Scientist: This site on a cyanovirin-N domain-containing protein from Penicillium poses a mixed chemical problem. A loop presents a proline and a tryptophan, while the neighbouring strands carry glutamates. How does an antibody Fv cover those rings and still accommodate the charges beside them?

The target sequence is: MNGTKDLRIQETPWGETILSGQCRYNNNEWDYTYSEMSLDGCLGDEHGNFIWGGHDFTRRARPGSIRFAYEQQTREPILRAELEGDFRGDFSGRDVNLKERIANRGGHLQL

The starting Fv is: VH: QVQLVQSGAEVKKPGASVKVSCKAFGYTVTDYYLHWVRQAPGQGLEWVGWIRYNSGNTNYAQKFQGRVTMTRDTSISTAYMELSRLRSDDTAVYYCARLDEYEEGLAIWGQGTMVTVSS VL: DIQMTQSPSSVSASVGDRVTIACRASESISKRLNWYQQRPGKAPQLLIYAASNLGSGVPSRFSGSGSGTDFTLTINSLQPEDFATYYCQQYLSRPVTFGGGTKLEIK

Here is the predicted structure of the unmutated complex.
């Protein structure tokens, strides 16, 4: 994600996963501002898979399984979770590249 | 409309355990987090933890880790909070609470259960 | 843990007054702040969520504002039923934490 640094996730006590970080809002290397967005507003679980345009994926994930990391070789921002499929208790590890749909627009994380 | 009704007041001695129940009335089949919050006499509100109702998974404030157990019985729409190795500073009103469908806050509260720990 | 600091700890005011109550978070919580009203002997009731949204059935004389670390609850035209203690509460991170409360006493 261009013009971002220190991206991280945090799961709120209400069961919501928040993406946050410092976002450059102009062309200067010192001009960053804090931005955040709810990943539960744009990601869901469809049959145990991440789906863009869905919602509330966090309540379908195994508690404690939601992770964010930059991929070592590509440096892409990867969200990982164990998502419940069609059968209760049937969790499978999944990932999604947040760069697919999320960008920094003028200092704001958004779709 | 959902109502939460809690078990009655309890008096316990130090070292004992207490189990408070919270029964839900009204419609809900949606997974949700049931929170427990306590309030010592004349004091503020303190979060104890939550239980994710459908799965039974829990999260406790570090202060209570190892002494609190939250469970639920979905067949009777009831959740429980058990606190062990009670001390006098556990004297408080214990509330169960949850979010409603549309608001990002604890909109639905039980009436509270007074737990008194005295020697 | 995120610490929530409320001020003042108590305030006396008359019916019809405008009252403001402050809440400060020890680190940025964006707008993830709620306000609760607790009348004597009763459970808390949700008043404001997400810093500025009125809870269901809450009179329009209540309003909330703020973002980041500094937040305000305002009661316009104080009514006798507003005698209560008010708590702020953050929901950005675990554990959930509440402010110490502000007791509003009506003269």
């Amino acid at each position: 994600m261009n013009g971002t640094k220190d991206l991280r996730i945090q799961e709120t006590p209400w069961g919501e996963t928040i993406l946050s970080g410092q976002c450059r809002y102009n062309n200067n290397e010192w001009d960053y501002t804090y931005s955040e967005m709810s990943l539960d507003g744009c990601l869901g679980d469809e049959h145990g898979n991440f789906i863009w345009g869905g919602h509330d994926f966090t309540r379908r994930a195994r508690p404690g399984s939601i992770r964010f990391a930059y991929e070592q070789q590509t440096r892409e921002p990867i969200l990982r979770a164990e998502l419940e499929g069609d059968f209760r208790g049937d969790f499978s590890g999944r990932d999604v590249n947040l760069k697919e749909r999320i960008a920094n627009r003028g200092g704001h994380l958004q779709l | 409309q959902v109502q939460l009704v809690q078990s009655g007041a309890e008096v316990k001695k130090p070292g004992a355990s207490v189990k408070v129940s919270c029964k839900a009335f009204g419609y809900t089949v949606t997974d949700y987090y049931l929170h427990w919050v306590r309030q010592a006499p004349g004091q503020g509100l303190e979060w104890v933890g939550w239980i994710r109702y459908n799965s039974g998974n829990t999260n406790y404030a570090q202060k209570f880790q190892g002494r609190v157990t939250m469970t639920r019985d979905t067949s009777i729409s009831t959740a429980y909070m058990e606190l062990s190795r009670l001390r006098s500073d556990d004297t408080a009103v214990y509330y169960c609470a949850r979010l409603d469908e549309y608001e990002e806050g604890l909109a639905i509260w039980g009436q509270g259960t007074m737990v008194t720990v005295s020697s | 843990d995120i610490q929530m600091t409320q001020s003042p700890s108590s305030v006396s005011a008359s019916v019809g007054d405008r009252v403001t109550i402050a809440c400060r978070a020890s680190e940025s919580i964006s707008k993830r702040l709620n306000w609760y009203q607790q009348r004597p002997g009763k459970a808390p009731q949700l008043l404001i969520y997400a810093a500025s949204n009125l809870g269901s059935g809450v009179p329009s004389r209540f309003s909330g504002s703020g973002s980041g670390t500094d937040f305000t609850l305002t009661i316009n035209s104080l009514q006798p039923e507003d005698f209560a203690t008010y708590y702020c509460q953050q929901y950005l991170s675990r554990p959930v934490t509440f402010g110490g409360g502000t007791k509003l006493e009506i003269k």

Colleague: We can take it position by position, with HC and LC marking the antibody's heavy and light chains, and each chain numbered sequentially. Structures and outcomes alike are computed, so every verdict reflects a model's assessment of the interface and not a measurement.

Scientist: What happens with tyrosine in place of HC Glu104?

Colleague: The glutamate hydrogen-bonds through its backbone to target Trp14. The mutation is expected to reduce affinity, and the model finds no reliable placement for the antibody. Tyrosine has the same backbone groups, so the effect may be indirect, perhaps through the shape of CDR-H3. The starting design remains the incumbent, the one on which the next mutation is made.

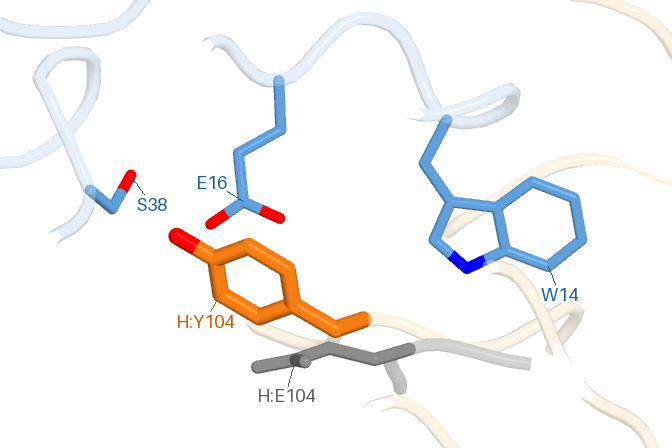
Tyrosine in place of HC Glu104 near target Trp14, Glu16 and Ser38, with the old side chain gray, the new one orange and target residues blue. These views use one predicted model apiece and draw its polar contacts as dashes; the text goes by what most predictions agree on, which may be fewer bonds.

Scientist: And alanine in place of LC Val96?

Colleague: This CDR-L3 valine rests against target Pro13 and Trp14. The change is predicted to be neutral and is not kept. Alanine reaches only Pro13, but HC Trp50 and LC Arg94 gain hydrogen bonds to the target backbone at Pro13 and Thr12, respectively, which may offset the lost packing.

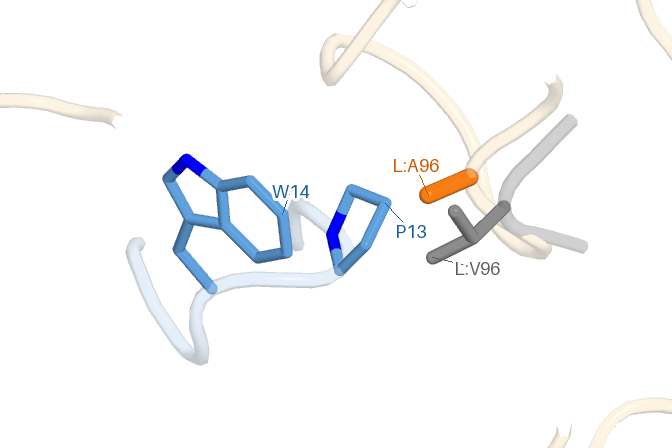
Alanine in place of LC Val96, with target Pro13 and Trp14.

Scientist: In the same loop, what about threonine in place of LC Ser93?

Colleague: Serine only grazes target Gln10 and Pro13. Predicted binding is essentially unchanged, so the incumbent stays. Threonine makes the same faint contacts, suggesting that its extra methyl group finds little to cover.

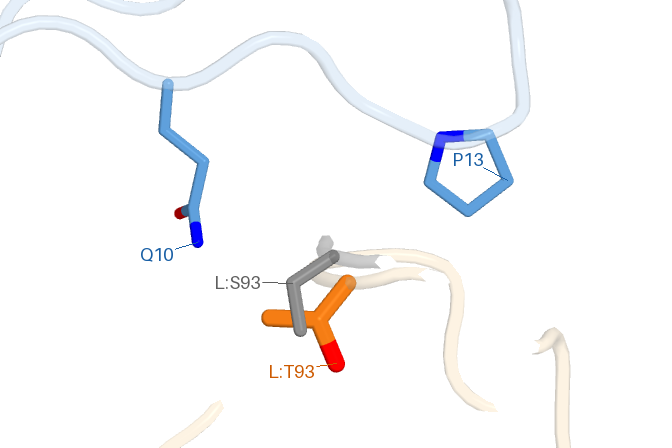
Threonine in place of LC Ser93, with target Gln10 and Pro13.

Scientist: What does lysine in place of HC Ser55 do?

Colleague: That CDR-H2 serine has no consistent target partner. The mutation is predicted to be neutral and is left behind. Lysine forms a salt bridge with target Glu84 but also approaches target Arg60, so attraction and repulsion may cancel. The bond from HC Trp50 to target Pro13 appears here too.

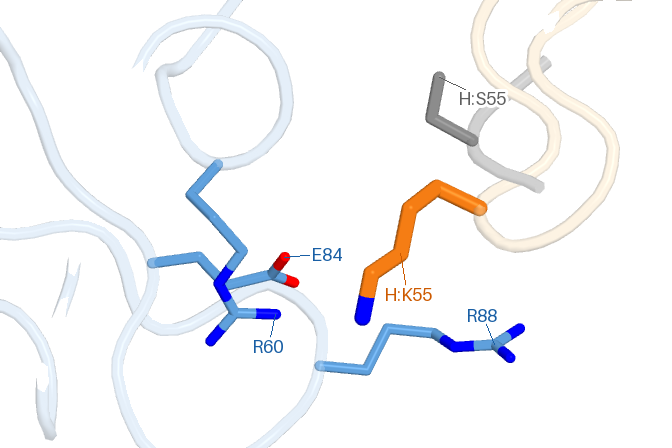
Lysine in place of HC Ser55, with target Arg60, Glu84 and Arg88.

Scientist: How about glutamate in place of LC Arg32?

Colleague: From CDR-L1, the arginine forms salt bridges with target Glu16 and Glu36 and lies against Ile18. Reversing its charge is predicted to impair binding severely. No dependable complex emerges, probably because a carboxylate now faces the acidic patch that arginine complements.

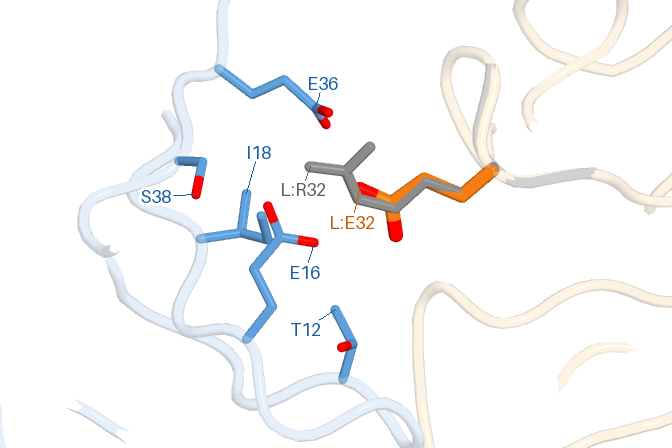
Glutamate in place of LC Arg32, overlaid on the earlier design's pose, with target Glu16, Ile18 and Glu36.

Scientist: Suppose we have threonine in place of HC Arg52 together with arginine in place of HC Gly105.

Colleague: HC Arg52 lies along target Arg59 and hydrogen-bonds to its backbone, while the glycine just brushes target Trp14. The pair is predicted to be strongly deleterious, and the binding geometry becomes uncertain. Threonine may be too short to reach, or the new arginine may crowd Trp14. The two effects cannot be separated.

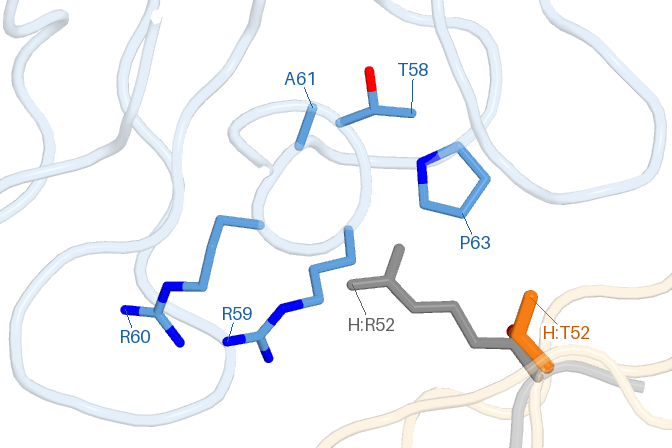
Threonine in place of HC Arg52, overlaid on the earlier design's pose, with target Arg59, Arg60 and Ala61.

Scientist: What of tryptophan in place of LC Arg32, with valine in place of LC Tyr91?

Colleague: The arginine pairs with target Glu16 and Glu36, and the CDR-L3 tyrosine packs against target Trp14. This design is expected to reduce affinity greatly. It gives no trustworthy contacts to inspect, but tryptophan cannot supply the positive charge and valine offers much less surface than tyrosine. Either loss could matter.

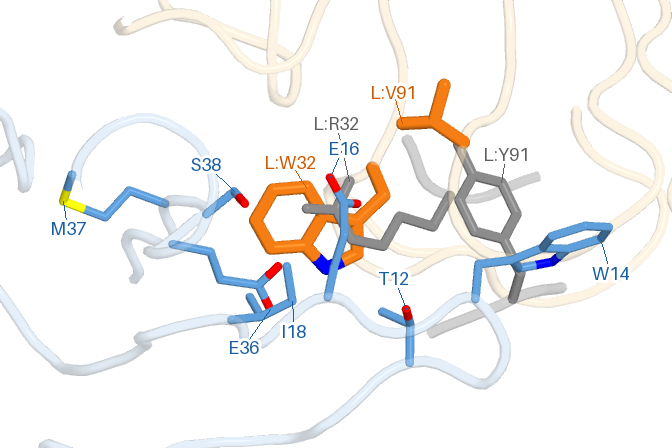
Tryptophan in place of LC Arg32 and valine in place of LC Tyr91, with target Trp14, Glu16, Ile18 and Glu36.

Scientist: And tyrosine in place of HC Leu106?

Colleague: This CDR-H3 leucine lines the pocket around target Trp14. The mutation is predicted to impair binding, so the starting design is still the incumbent. The model does not settle on an arrangement. A larger ring with a polar tip may fit poorly in the space leucine fills.

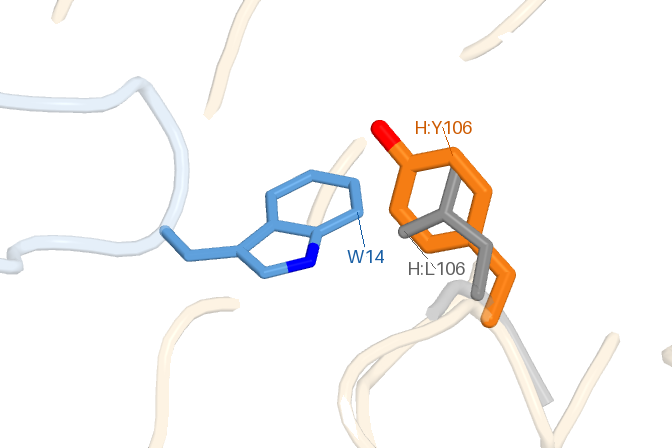
Tyrosine in place of HC Leu106, with target Trp14.

Scientist: What comes of tyrosine in place of LC Ser93 plus asparagine in place of LC Arg94?

Colleague: The serine skims target Gln10 and Pro13, while the arginine forms a salt bridge with target Glu11 and leans on Pro13. Together the mutations are predicted to be neutral, and neither is kept. Tyrosine packs against Gln10, and asparagine retains the Pro13 contact without the salt bridge. Either that bridge contributes little or the new packing makes up for it.

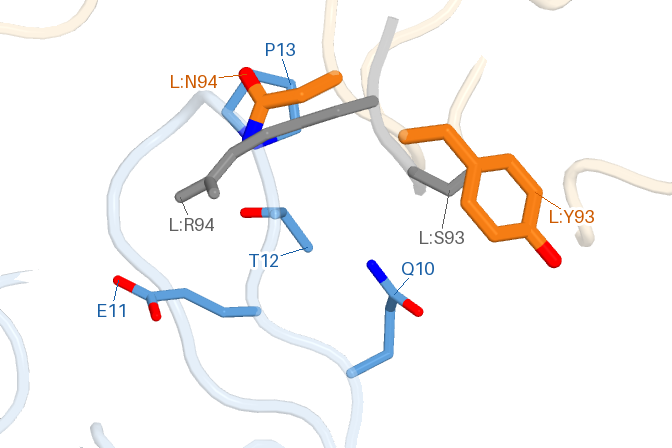
Tyrosine in place of LC Ser93 and asparagine in place of LC Arg94, with target Gln10, Glu11 and Pro13.

Scientist: How does a design fare with alanine in place of HC Asn57 and tyrosine in place of LC Arg94?

Colleague: The CDR-H2 asparagine touches target Pro63, and the arginine engages target Glu11 and Pro13. This combination is expected to enhance affinity greatly, and it becomes the incumbent with both mutations.

Alanine still touches Pro63. Tyrosine gives up the salt bridge, covers target Thr12 and Pro13, and hydrogen-bonds to the Thr12 backbone. Hydrogen bonds also form from HC Trp50 to the target Pro13 backbone and from LC Ser93 to target Gln10. Aromatic rings pack well against proline, which makes tyrosine a plausible contributor, but neither mutation is seen alone.

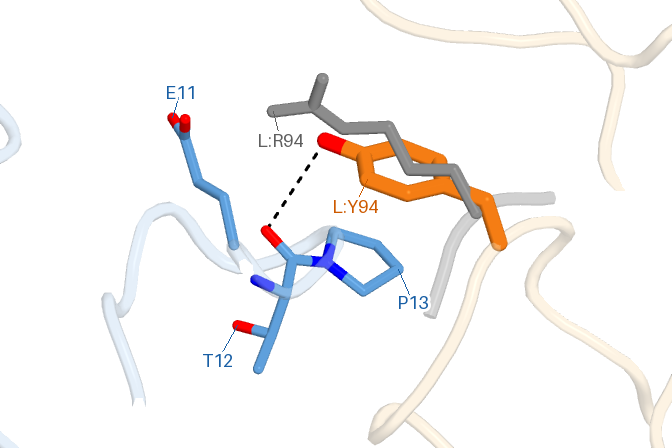
Tyrosine in place of LC Arg94, with target Glu11, Thr12 and Pro13.

Scientist: On that background, what about lysine in place of HC Arg52 and asparagine in place of HC Ser55?

Colleague: Here the arginine hydrogen-bonds to the backbone of target Arg59 and Ala61 and packs against Arg59. The serine lightly touches target Pro63. The pair is predicted to be highly deleterious, with no well-defined complex. Lysine keeps the charge but lacks arginine's flat, branched head, so shape may matter, although the asparagine could also be responsible.

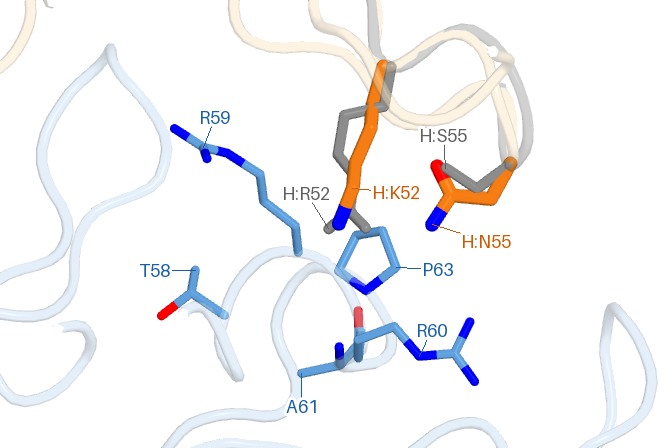
Lysine in place of HC Arg52 and asparagine in place of HC Ser55, overlaid on the earlier design's pose, with target Arg59, Ala61 and Pro63.

Scientist: And serine in place of HC Arg52, with tyrosine in place of LC Val96?

Colleague: The arginine holds target Arg59 and Ala61, and the valine meets target Pro13 and Trp14. Replacing both is expected to reduce affinity sharply. The model cannot place the antibody with confidence. Serine may leave a gap at one spot while tyrosine overfills the other.

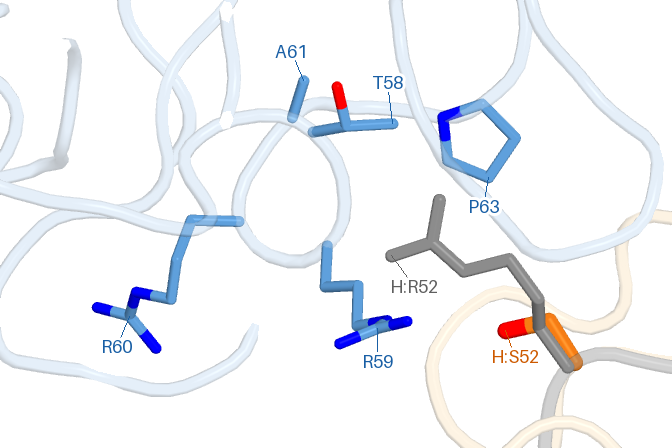
Serine in place of HC Arg52, overlaid on the earlier design's pose, with target Arg59, Arg60 and Ala61.

Scientist: What follows from lysine in place of LC Arg32 and isoleucine in place of LC Tyr91?

Colleague: The arginine spans target Glu16 and Glu36, and the tyrosine flanks target Trp14. These mutations are predicted to impair binding greatly, leaving the contacts unresolved. Keeping a positive charge at one position and a nonpolar surface at the other seems insufficient. Arginine's geometry, tyrosine's ring or both may be needed.

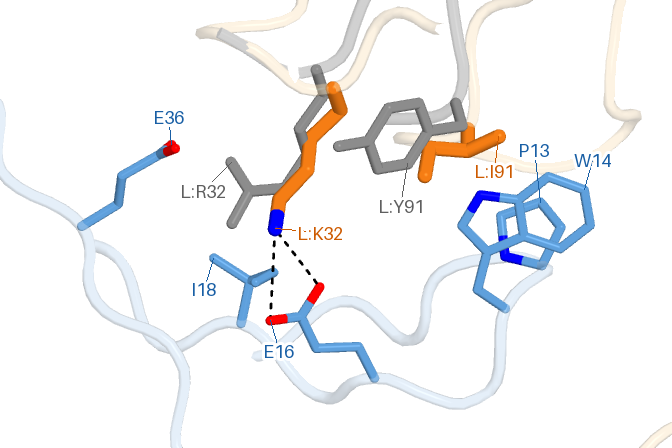
Lysine in place of LC Arg32 and isoleucine in place of LC Tyr91, with target Trp14, Glu16 and Glu36.

Scientist: Consider arginine in place of HC Ala57 with phenylalanine in place of HC Leu99.

Colleague: Alanine sits against target Pro63, and the CDR-H3 leucine against target Trp14. The combination is predicted to be strongly deleterious, and the incumbent stands. No convincing orientation appears. Both mutations add bulk where the partners already touch, so crowding at either is a reasonable guess.

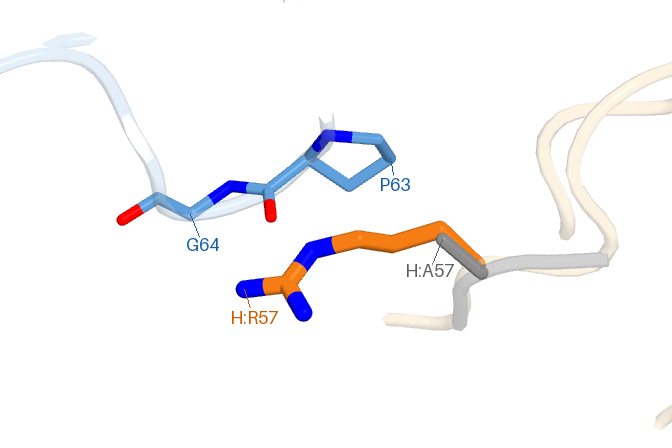
Arginine in place of HC Ala57, overlaid on the earlier design's pose, with target Pro63 and Gly64.

Scientist: What about leucine in place of HC Tyr33?

Colleague: In the incumbent, this CDR-H1 tyrosine contacts target Gly15 and Arg59. The mutation is predicted to improve binding and is carried into a new incumbent. Leucine packs against target Trp14 instead, perhaps completing the nonpolar lining around that ring. Meanwhile HC Arg52 loses its hydrogen bond to the target Arg59 backbone, so that particular bond appears dispensable.

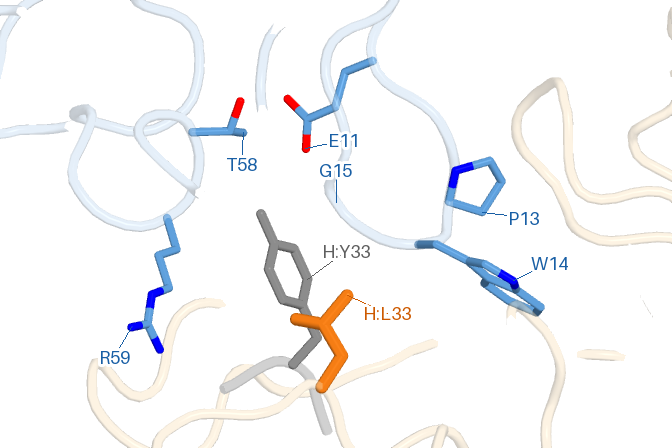
Leucine in place of HC Tyr33, with target Trp14, Gly15 and Arg59.

Scientist: And phenylalanine in place of HC Tyr53?

Colleague: This CDR-H2 tyrosine makes no persistent contact with the target. Removing its hydroxyl is expected to reduce affinity, so tyrosine stays. Phenylalanine makes no persistent contact either, and the interface offers no explanation.

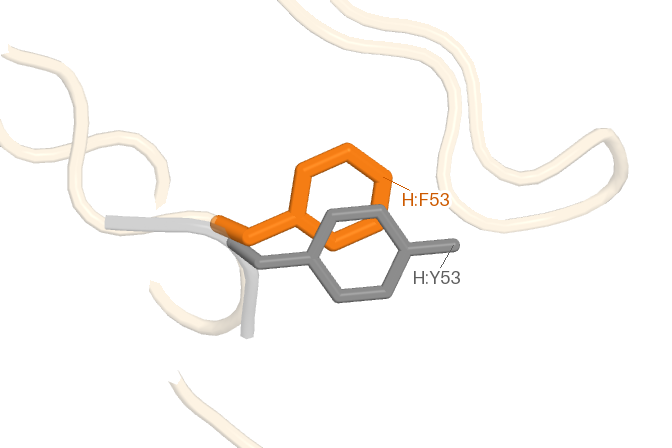
Phenylalanine in place of HC Tyr53, with no target residue near enough to draw.

Scientist: What happens with lysine in place of LC Leu92 and leucine in place of LC Tyr94?

Colleague: LC Leu92 packs against target Gln10 and hydrogen-bonds to it through its own backbone. The tyrosine covers target Thr12 and Pro13 and bonds to the Thr12 backbone. This design is predicted to impair binding severely.

Lysine makes only glancing contacts, even with target Glu36, and the new leucine keeps just Pro13. The hydrogen bonds from HC Trp50 and LC Ser93 disappear, as does the packing of LC Val96 against target Trp14. One or both mutations seem to loosen the wider fit of CDR-L3.

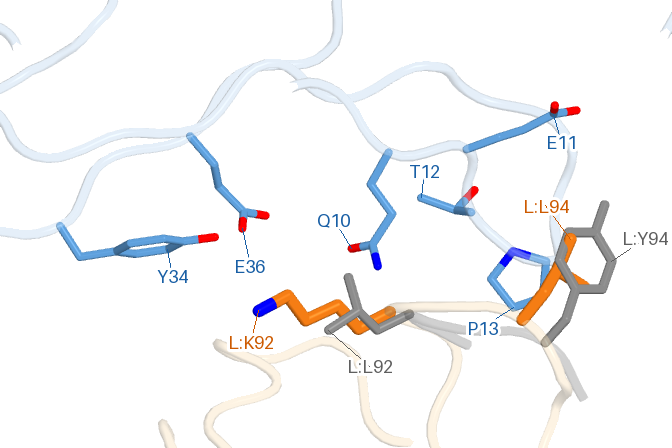
Lysine in place of LC Leu92 and leucine in place of LC Tyr94, with target Gln10, Thr12, Pro13 and Glu36.

Scientist: How about phenylalanine in place of both LC Tyr91 and LC Val96?

Colleague: Both residues border target Trp14, and the valine also meets target Pro13. The double mutation is expected to reduce affinity greatly and is not kept. There is no reliable bound structure. Crowding at LC position 96 would fit the earlier design with tyrosine there, as well as the tolerance of alanine, but the lost hydroxyl of LC Tyr91 could also count.

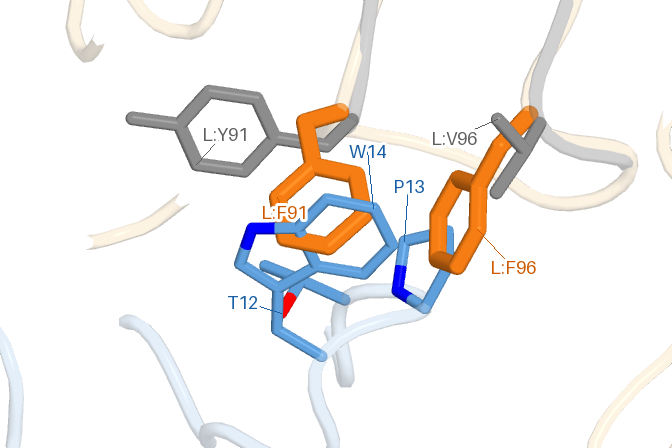
Phenylalanine in place of LC Tyr91 and LC Val96, overlaid on the earlier design's pose, with target Thr12, Pro13 and Trp14.

Scientist: Which design comes out best overall?

Colleague: The one with leucine in place of HC Tyr33, alanine in place of HC Asn57 and tyrosine in place of LC Arg94. Together these are predicted to improve binding greatly over the start, though confidence in the modelled interface is only moderate.

Its sequence is: VH: QVQLVQSGAEVKKPGASVKVSCKAFGYTVTDYLLHWVRQAPGQGLEWVGWIRYNSGATNYAQKFQGRVTMTRDTSISTAYMELSRLRSDDTAVYYCARLDEYEEGLAIWGQGTMVTVSS VL: DIQMTQSPSSVSASVGDRVTIACRASESISKRLNWYQQRPGKAPQLLIYAASNLGSGVPSRFSGSGSGTDFTLTINSLQPEDFATYYCQQYLSYPVTFGGGTKLEIK

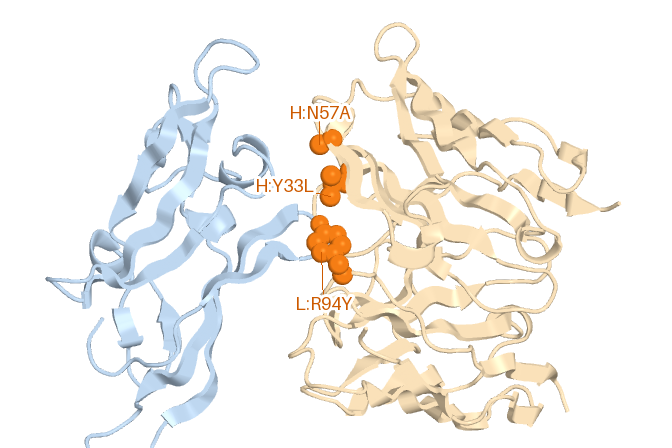
The whole final complex, with the target pale blue, the binder pale orange and the side chains that differ from the start as orange spheres.

Scientist: So what does this target want from a binder?

Colleague: The predictions favor a closely fitted pocket around target Trp14, built from HC Leu33, His35, Leu99 and Leu106 and LC Gln89, Tyr91 and Val96, with a backbone hydrogen bond from HC Glu104. Leucine suits the heavy-chain wall. Every design that brings an aromatic ring to HC position 99, 104 or 106, or LC position 96, is predicted to impair binding, although only 104 and 106 are changed alone.

Beside the pocket, they favor LC Leu92 against target Gln10 and LC Tyr94 across target Thr12 and Pro13, the tyrosine accompanied by a small HC Ala57 at target Pro63. They also favor keeping LC Arg32 at target Glu16 and Glu36, where charge reversal should be avoided, and HC Arg52 against target Arg59, though that evidence comes only from paired mutations. HC Tyr53 is best retained despite its lack of steady contact. Salt bridges need judging individually: the best design does without the one to target Glu11, and adding one to target Glu84 beside a like charge brings no predicted gain.